The target is a helix-turn-helix domain protein from Enterobacterales.

Target sequence: MEIINKYNLGTMNERDEVFFLALGVRIAEARKSKGLTQRKLAEMLGIAQQTLAHYEVARLKLSASFLPELSRILDCTIDELLGMEEKKESSLQYK

Starting binder sequence: SMTMLEQVLKLVSQLYSIIRELQHESPDVIIAALKEFAKQFDEKARNKMDEVLADFKNGKITLAQVRSAFVSIIAEYPQEKDDQQ

The predicted pose of the binder on its target:
Amino acid sequence: MEIINKYNLGTMNERDEVFFLALGVRIAEARKSKGLTQRKLAEMLGIAQQTLAHYEVARLKLSASFLPELSRILDCTIDELLGMEEKKESSLQYK
Amino acid sequence: SMTMLEQVLKLVSQLYSIIRELQHESPDVIIAALKEFAKQFDEKARNKMDEVLADFKNGKITLAQVRSAFVSIIAEYPQEKDDQQ
């Protein structure tokens, strides 16, 4: 039980791990640029500080339901958080 | 910054390569390679990595769990280095 709890959240496949790692790093950078501690951002999201810390280092997969609040709080678009600024999904806005 | 994320991803890629090449070797061979990898980090990160490797040596965790723990340590420590102001 202790060993499972200590490391149970780190069994992502490599593709997911890279995705959530990049997301977590971007959240941490945006949070710091706004002058927010992990504790304060976690409070604003209604989660434990340790849960946010785990998201920022990819020990947990961030629920997509947090993205709208993160976008608003951190003053970033969801595309910026996901690293998709140069890859717009809508080709209709390509021009 | 994009530099911090690129640095983190580069280190994770190096870790993945080590594990992929050595996954069929004995734990002692894997541990030695990962201790060498850990030398590029500061003392705080190396201590956390050493704790992970001790658990692996004692059979408490799998190699997949070592990978995940190292990834988290890698992600945490570039952020601390970047806080010089």

All structures and binding changes here are computed predictions, not experimental observations.

Q: Weaker or stronger: the binder with Y16W, R67Q and Q79M? In the starting design, our first reference, Y16 rests against the target's E14 and V18 and hydrogen-bonds to its E17. R67 forms a salt bridge with that same glutamate and a hydrogen bond to the target's M12 backbone. Q79 grazes the target's A28, K32 and E56.

A: Much weaker, by prediction, so the reference stays. W16 covers the same patch without the hydrogen bond, uncharged Q67 only brushes E17, and M79 finds no lasting partner. Losing both polar links to E17 is a plausible cause, though the mutations cannot be separated.

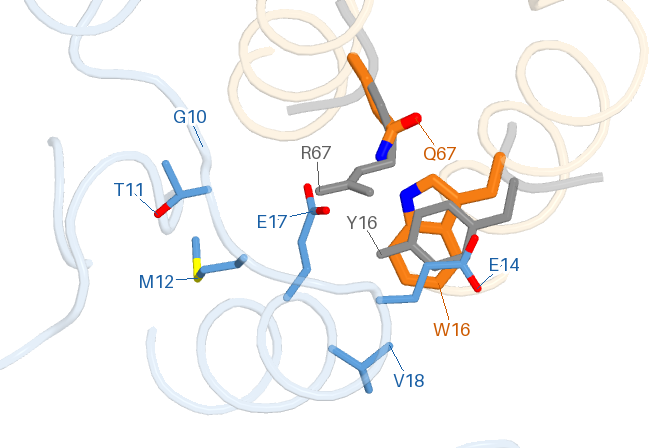
Y16W and R67Q near the target's M12, E14, E17 and V18, with old side chains gray, new ones orange and target residues blue. Throughout, dashed lines are the polar contacts of just the one model drawn; the text follows the consensus of the predictions, so the two can differ.

Q: If you tried I61N, R67G, A69M and S72P, what would you anticipate? Loop residue I61 and A69 in helix 4 both touch the target's Y7. R67 holds the target's M12 and E17, while S72 meets its V57 and R59 and hydrogen-bonds to the V57 backbone.

A: A steep predicted decline. The variant cannot be placed reliably on the target and is dropped. Glycine and proline both tend to destabilize helices, and here they also remove bonding side chains from helix 4.

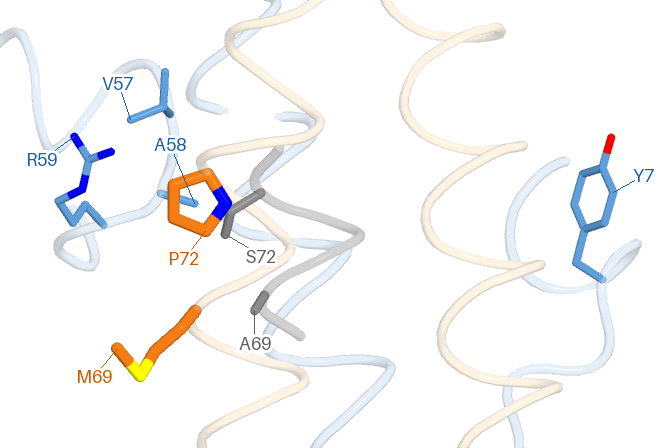
S72P and A69M beside the target's Y7, V57, A58 and R59.

Q: Could Y16K alone weaken the interaction? The tyrosine, in helix 1, lies against the target's E14 and V18 and bonds to its E17.

A: Yes, it likely weakens it greatly, and the reference stands. K16 only skims E14 and V18, and the binder's R67 loses its bond to the target's M12 backbone. Lysine might seem suited to two glutamates, but charge apparently cannot replace a rigid ring that presents a hydroxyl to E17.

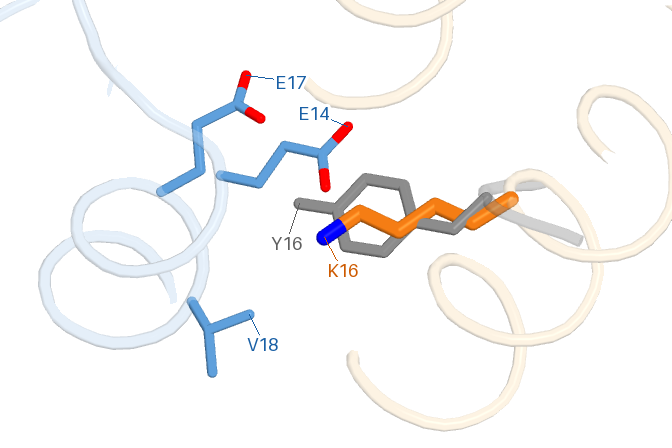
Y16K with the target's E14, E17 and V18.

Q: Any binding benefit from L5A, S68H, A75I and Q79V? L5 sits against the target's A22 and V25, S68 hydrogen-bonds to its E17, A75 meets its V57, and Q79 lightly touches its A28, K32 and E56.

A: None. The set is a large predicted liability and is discarded. No trustworthy binding geometry emerges. Shortening L5 may leave a hydrophobic gap, and isoleucine may crowd the space at 75, but neither is tested alone.

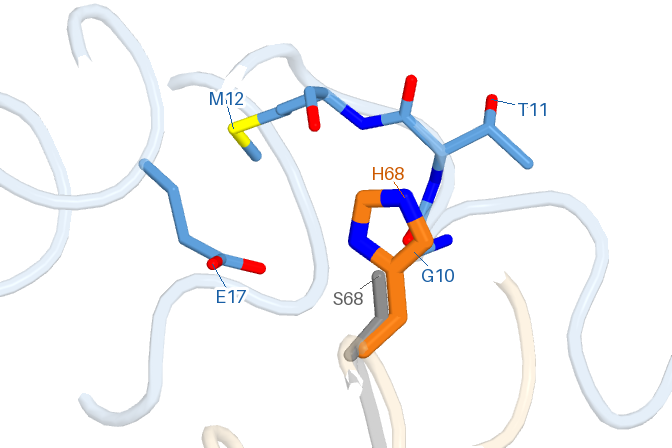
S68H, overlaid on the reference pose, near the target's T11, M12 and E17.

Q: May I ask whether L9R, D55E, K60A and S68F are bad news for binding? The binder's L9 brushes the target's V18 and L21, and K60 brushes its I3. D55, in helix 3, forms a salt bridge with the target's K6 and a hydrogen bond to its Y7. S68 bonds to the target's E17.

A: Yes, the prediction is bad news, and the reference holds. R9 lands near the target's like-charged R26, E55 trades its polar bonds for contact with the target's I3, and F68 lies across the target's L9, M12, E17 and R59. The binder shifts, losing the contact from I61 and the bonds from R67 and S72 to the target's backbone. The new contacts seem not to repay those losses.

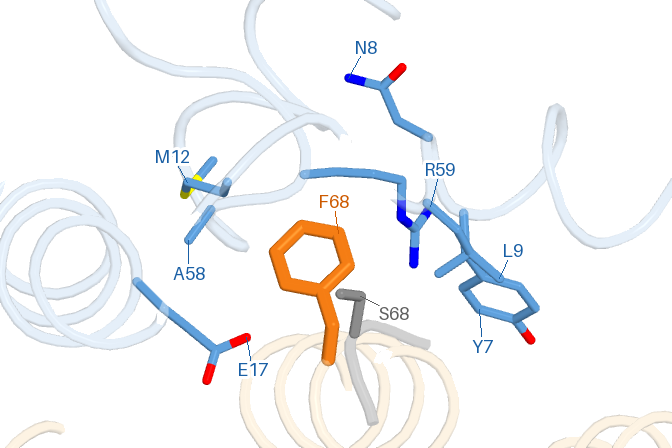
S68F among the target's L9, M12, E17 and R59.

Q: Weaker or stronger: the binder with Q23K, A64D, A69S and Q79I? Q23 and A64 have no regular target partner, A69 touches the target's Y7, and Q79 grazes its A28, K32 and E56.

A: Stronger, as modelled, and all four mutations enter the reference. S69 keeps the Y7 contact, D64 just reaches the target's T11, and neither K23 nor I79 engages consistently. These contacts do not explain the gain.

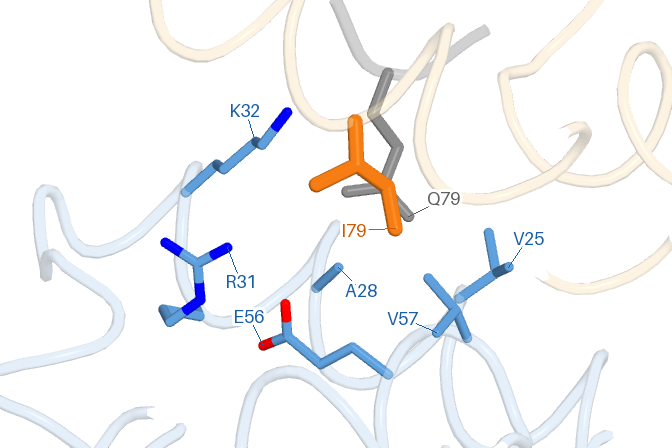
Q79I near the target's A28, K32, E56 and V57.

Q: If you tried P27K, what would you anticipate? This proline in helix 2 has no persistent contact with the target.

A: Essentially no predicted change, so it is not adopted. The lysine makes no lasting contact either, as fits a position away from the interface.

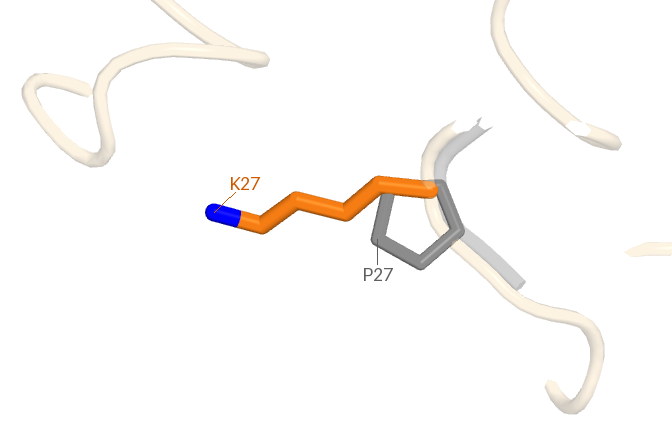
P27K, with no target residue close enough to draw.

Q: Could E51V, R67H and E76S weaken the interaction? E51 forms a salt bridge with the target's K6. R67 bonds to the target's M12 and E17 and rests against its E14, while E76 skims its V57.

A: Yes, they likely weaken it severely, and the reference is unchanged. The model finds no dependable placement. Two salt-bridging side chains go at once, and histidine, short and mostly neutral, is probably a poor substitute for arginine.

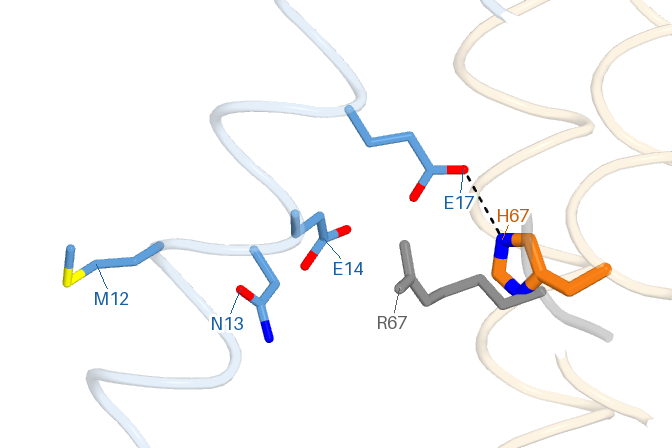
R67H beside the target's M12, E14 and E17.

Q: Any binding benefit from R67I alone? The arginine links helix 4 to the target's M12 backbone, E14 and E17.

A: None. It is a major predicted liability and is rejected. This one change leaves the binder without a convincing position on the target. Isoleucine has neither the charge for E17 nor a side-chain donor for M12, suggesting that arginine's paired interactions anchor the interface.

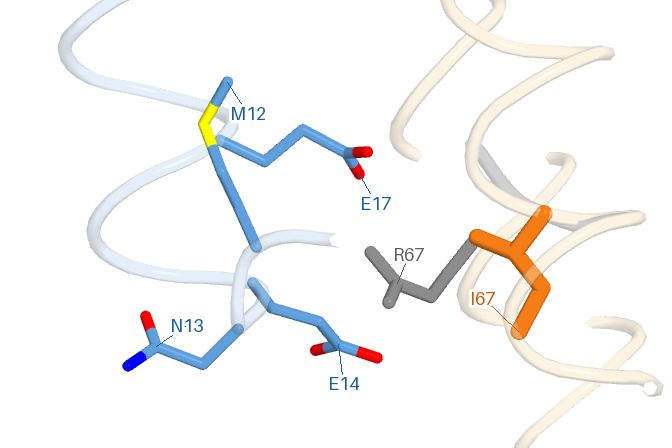
R67I, overlaid on the reference pose, near the target's M12, E14 and E17.

Q: May I ask whether I73L is bad news for binding? I73 lies in helix 4 without a consistent target partner.

A: No, it is predicted to be good news, and L73 joins the reference. The leucine only grazes the target's R59, which hardly explains the gain. Leucine favors helices more than β-branched isoleucine does, so it may steady this heavily used helix.

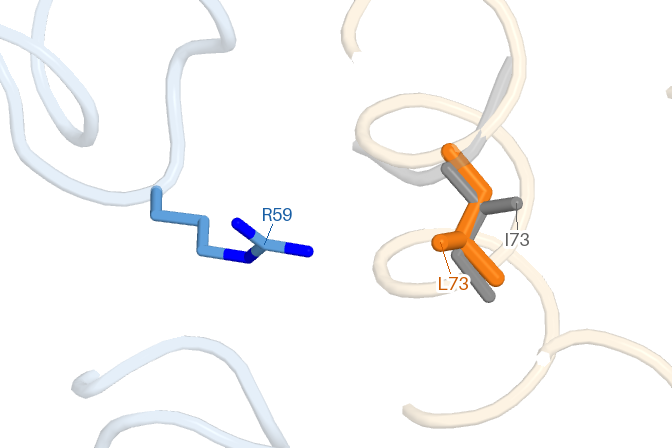
I73L near the target's R59.

Q: Weaker or stronger: the binder with L5I, S68T and D83N? L5 contacts the target's A22, V25 and R26, and its backbone bonds to the target's E29. S68 now touches the target's N8, and D83 forms a salt bridge with its R31.

A: Much weaker in the prediction, so none is kept. I5 retains the packing but loses the backbone bond, T68 meets the target's T11, and neutral N83 only brushes its R31 and K32. The lost salt bridge and two new β-branched residues in helices may contribute, despite added contacts from the binder's V8 and P78.

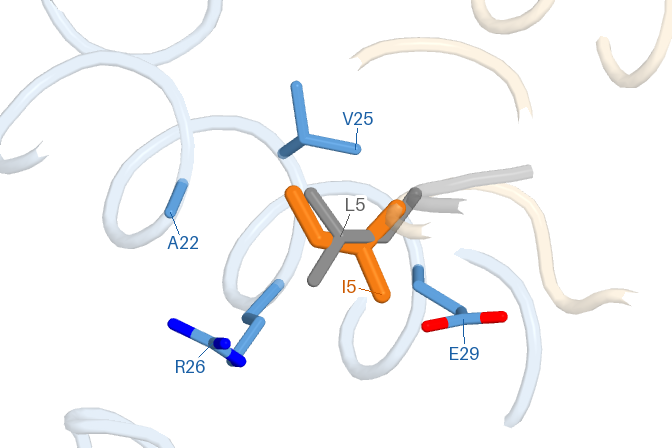
L5I against the target's A22, V25, R26 and E29.

Q: If you tried P27K, P78V and Q84E together, what would you anticipate? P27 and Q84 have no stable target contacts, and P78, in helix 4, just reaches the target's K32.

A: A predicted improvement, and all three pass into the reference. None of the new side chains holds the target, but the binder's M4 now meets the target's A28 instead of V25, and V8 picks up V25. The effect looks indirect. Since P27K alone was neutral earlier, relief of a helical proline at 78 or extra negative charge toward the binder's end may matter more.

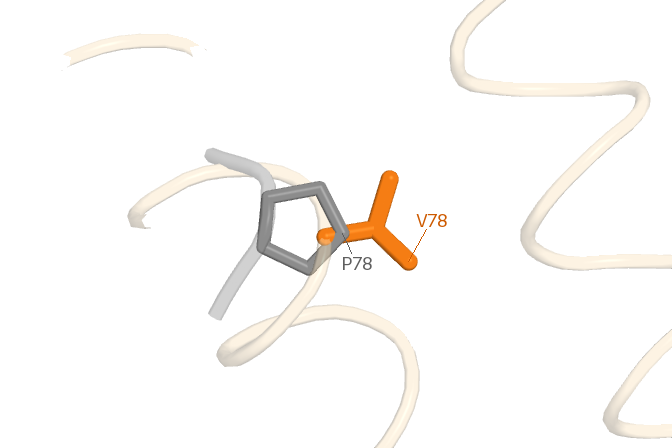
P78V, with no target residue close enough to draw.

Q: Could S68H alone weaken the interaction? In this reference, S68 only skims the target's T11 and E17.

A: Unlikely; binding is predicted to stay similar, and serine remains. H68 touches the target's M12 and hydrogen-bonds to its E17 and A58 backbone. The cost of burying polar groups may offset these bonds. This also suggests that S68H was not the main problem in its earlier combination, although that background differed.

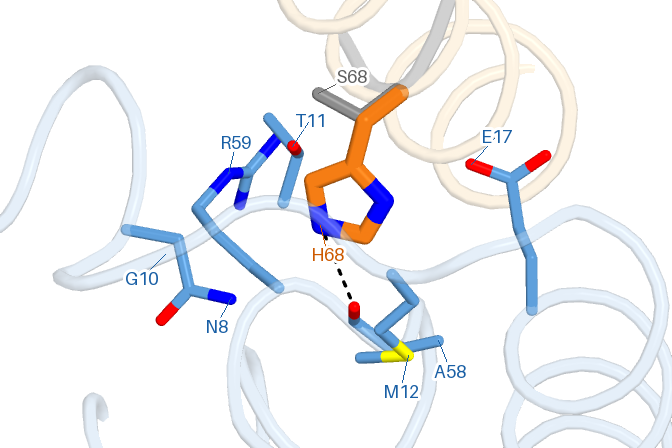
S68H with the target's M12, E17 and A58.

Q: Any binding benefit from Y16R, R67W and A75V? Y16 covers the target's E14 and V18, R67 bonds to its M12 backbone, and both engage its E17. A75 sits against the target's V57.

A: None. They are a heavy predicted liability, and the reference stays. R16 merely grazes E14. W67 hydrogen-bonds to E17 but supplies neither the salt bridge nor the M12 bond. V75 adds contact with the target's V25, while the binder's V71 loses E17. Moving the positive charge from 67 to 16 apparently cannot rebuild the site.

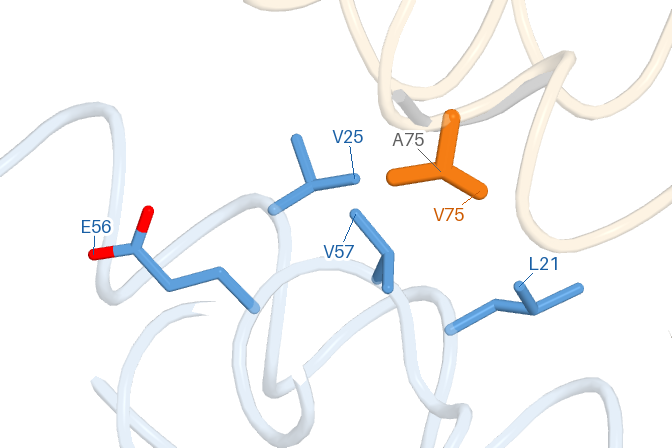
A75V near the target's L21, V25 and V57.

Q: May I ask whether M4L, R20H, S69E and E76I are bad news for binding? M4 meets the target's A28, E29 and K32, with a backbone bond to E29. R20 forms a salt bridge with the target's E14, S69 touches its Y7, and E76 brushes its V57 and R59.

A: No, they are predicted to be neither good nor bad, and are left out. L4 keeps all but A28, H20 loses its partner, and the binder's L5 loses its backbone bond to the target's E29. Meanwhile E69 gains a salt bridge with R59 and I76 settles against V57. Gains and losses may cancel.

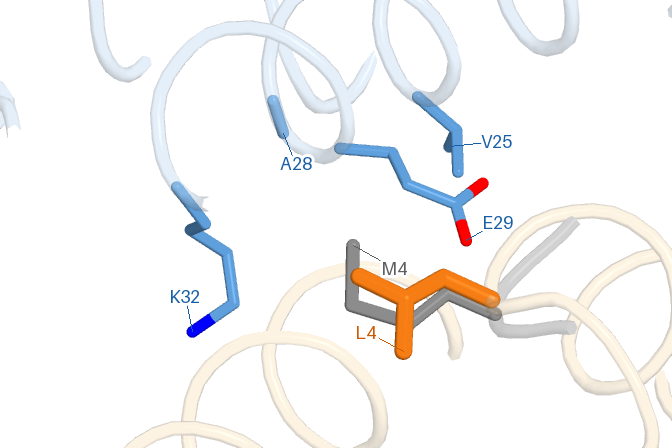
M4L beside the target's A28, E29 and K32.

Q: Weaker or stronger: the binder with E76V? This helix 4 glutamate makes only glancing contact with the target's V57 and R59.

A: Neither, by prediction, so E76 stays. Valine makes fuller contact with V57, but that small hydrophobic gain may only balance the loss of a negative charge near R59.

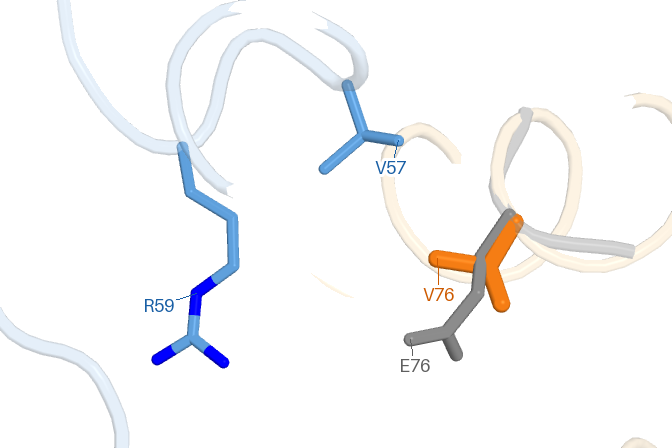
E76V next to the target's V57 and R59.

Q: If you tried Y16S, R67F and I79K, what would you anticipate? Y16 and R67 share the target's E17, with Y16 also on its E14 and V18, and R67 on its M12 backbone. I79 now rests against the target's A28 and E56, its backbone bonded to the target's K32.

A: A sharp predicted decline, and the variant is set aside. S16 hardly reaches the target, F67 lies against E14 and E17 without bonding, and K79 approaches the target's positive R31. The binder shifts, and D55 loses its salt bridge with the target's K6. Lost anchoring and charge repulsion probably both contribute.

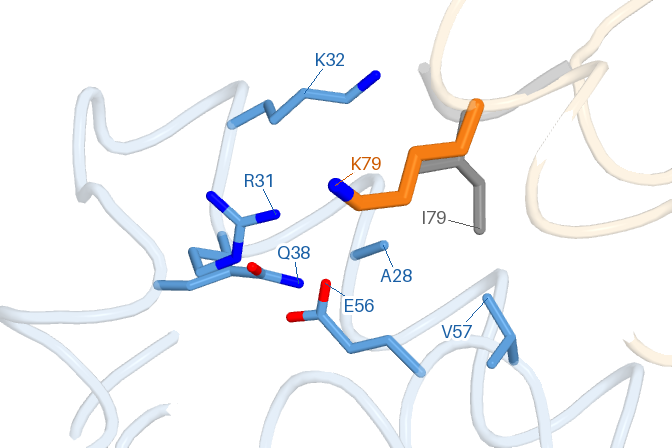
I79K near the target's A28, R31, K32 and E56.

Q: Could Y16F, E76G and D82S weaken the interaction? Y16 touches the target's E14 and V18 and bonds to its E17. E76 skims the target's V57 and R59, and D82 forms a salt bridge with its K32.

A: Yes, they likely weaken it, and the reference stands. F16 contacts the target's L9 and V18 but has no hydroxyl for E17. G76 still brushes V57, and S82 offers K32 only a hydrogen bond. The binder's D55 also loses both bonds to the target's K6 and Y7. The missing hydroxyl fits the other results at 16, but the lost charges and a helical glycine could share the blame.

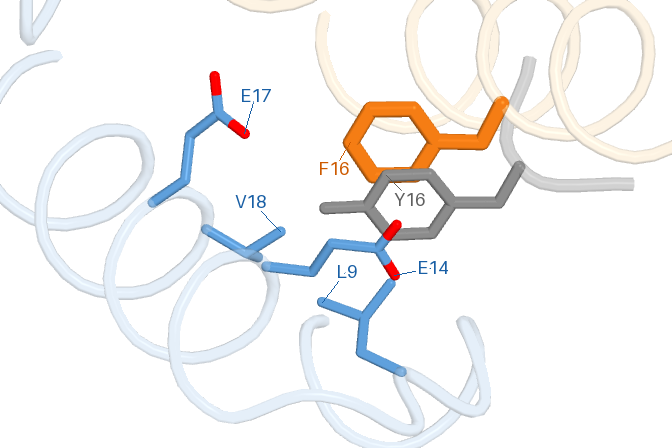
Y16F with the target's L9, E14, E17 and V18.

The best design overall carries Q23K, P27K, A64D, A69S, I73L, P78V, Q79I and Q84E. It is predicted to bind far better than the start, with a confidently modelled interface.

Final binder sequence: SMTMLEQVLKLVSQLYSIIRELKHESKDVIIAALKEFAKQFDEKARNKMDEVLADFKNGKITLDQVRSSFVSLIAEYVIEKDDEQ

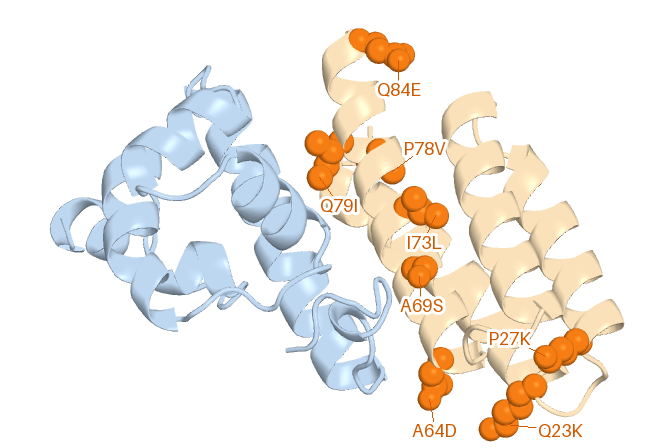
The final complex, with the target pale blue, the binder pale orange and side chains that differ from the start as orange spheres.

The predictions favor keeping the binder's Y16 and R67 around the target's E17: a ring with a hydroxyl at 16, and a long, positive donor at 67 that also reaches the M12 backbone. Every variant altering either fares worse, including a single mutation at each.

Around this pair, they favor hydrophobic M4, L5, V8 and V71 along the target's L21 to E29 stretch, with small S72 and A75 against its V57. The target's K6 and Y7 are met by acidic D55, helped at Y7 by I61 and S69. Nonpolar I79 lies by the target's A28, and acidic D82 and D83 pair with its K32. Most of these preferences rest on contacts and combined mutations, so they are less certain.

The predictions argue against positive side chains facing the target's R26 or R31, and against adding glycine or proline to helix 4. Extra contacts at 68 or 76 bring no computed benefit by themselves. The gains come from residues that initially touch the target little, including L73, while the central anchors stay intact.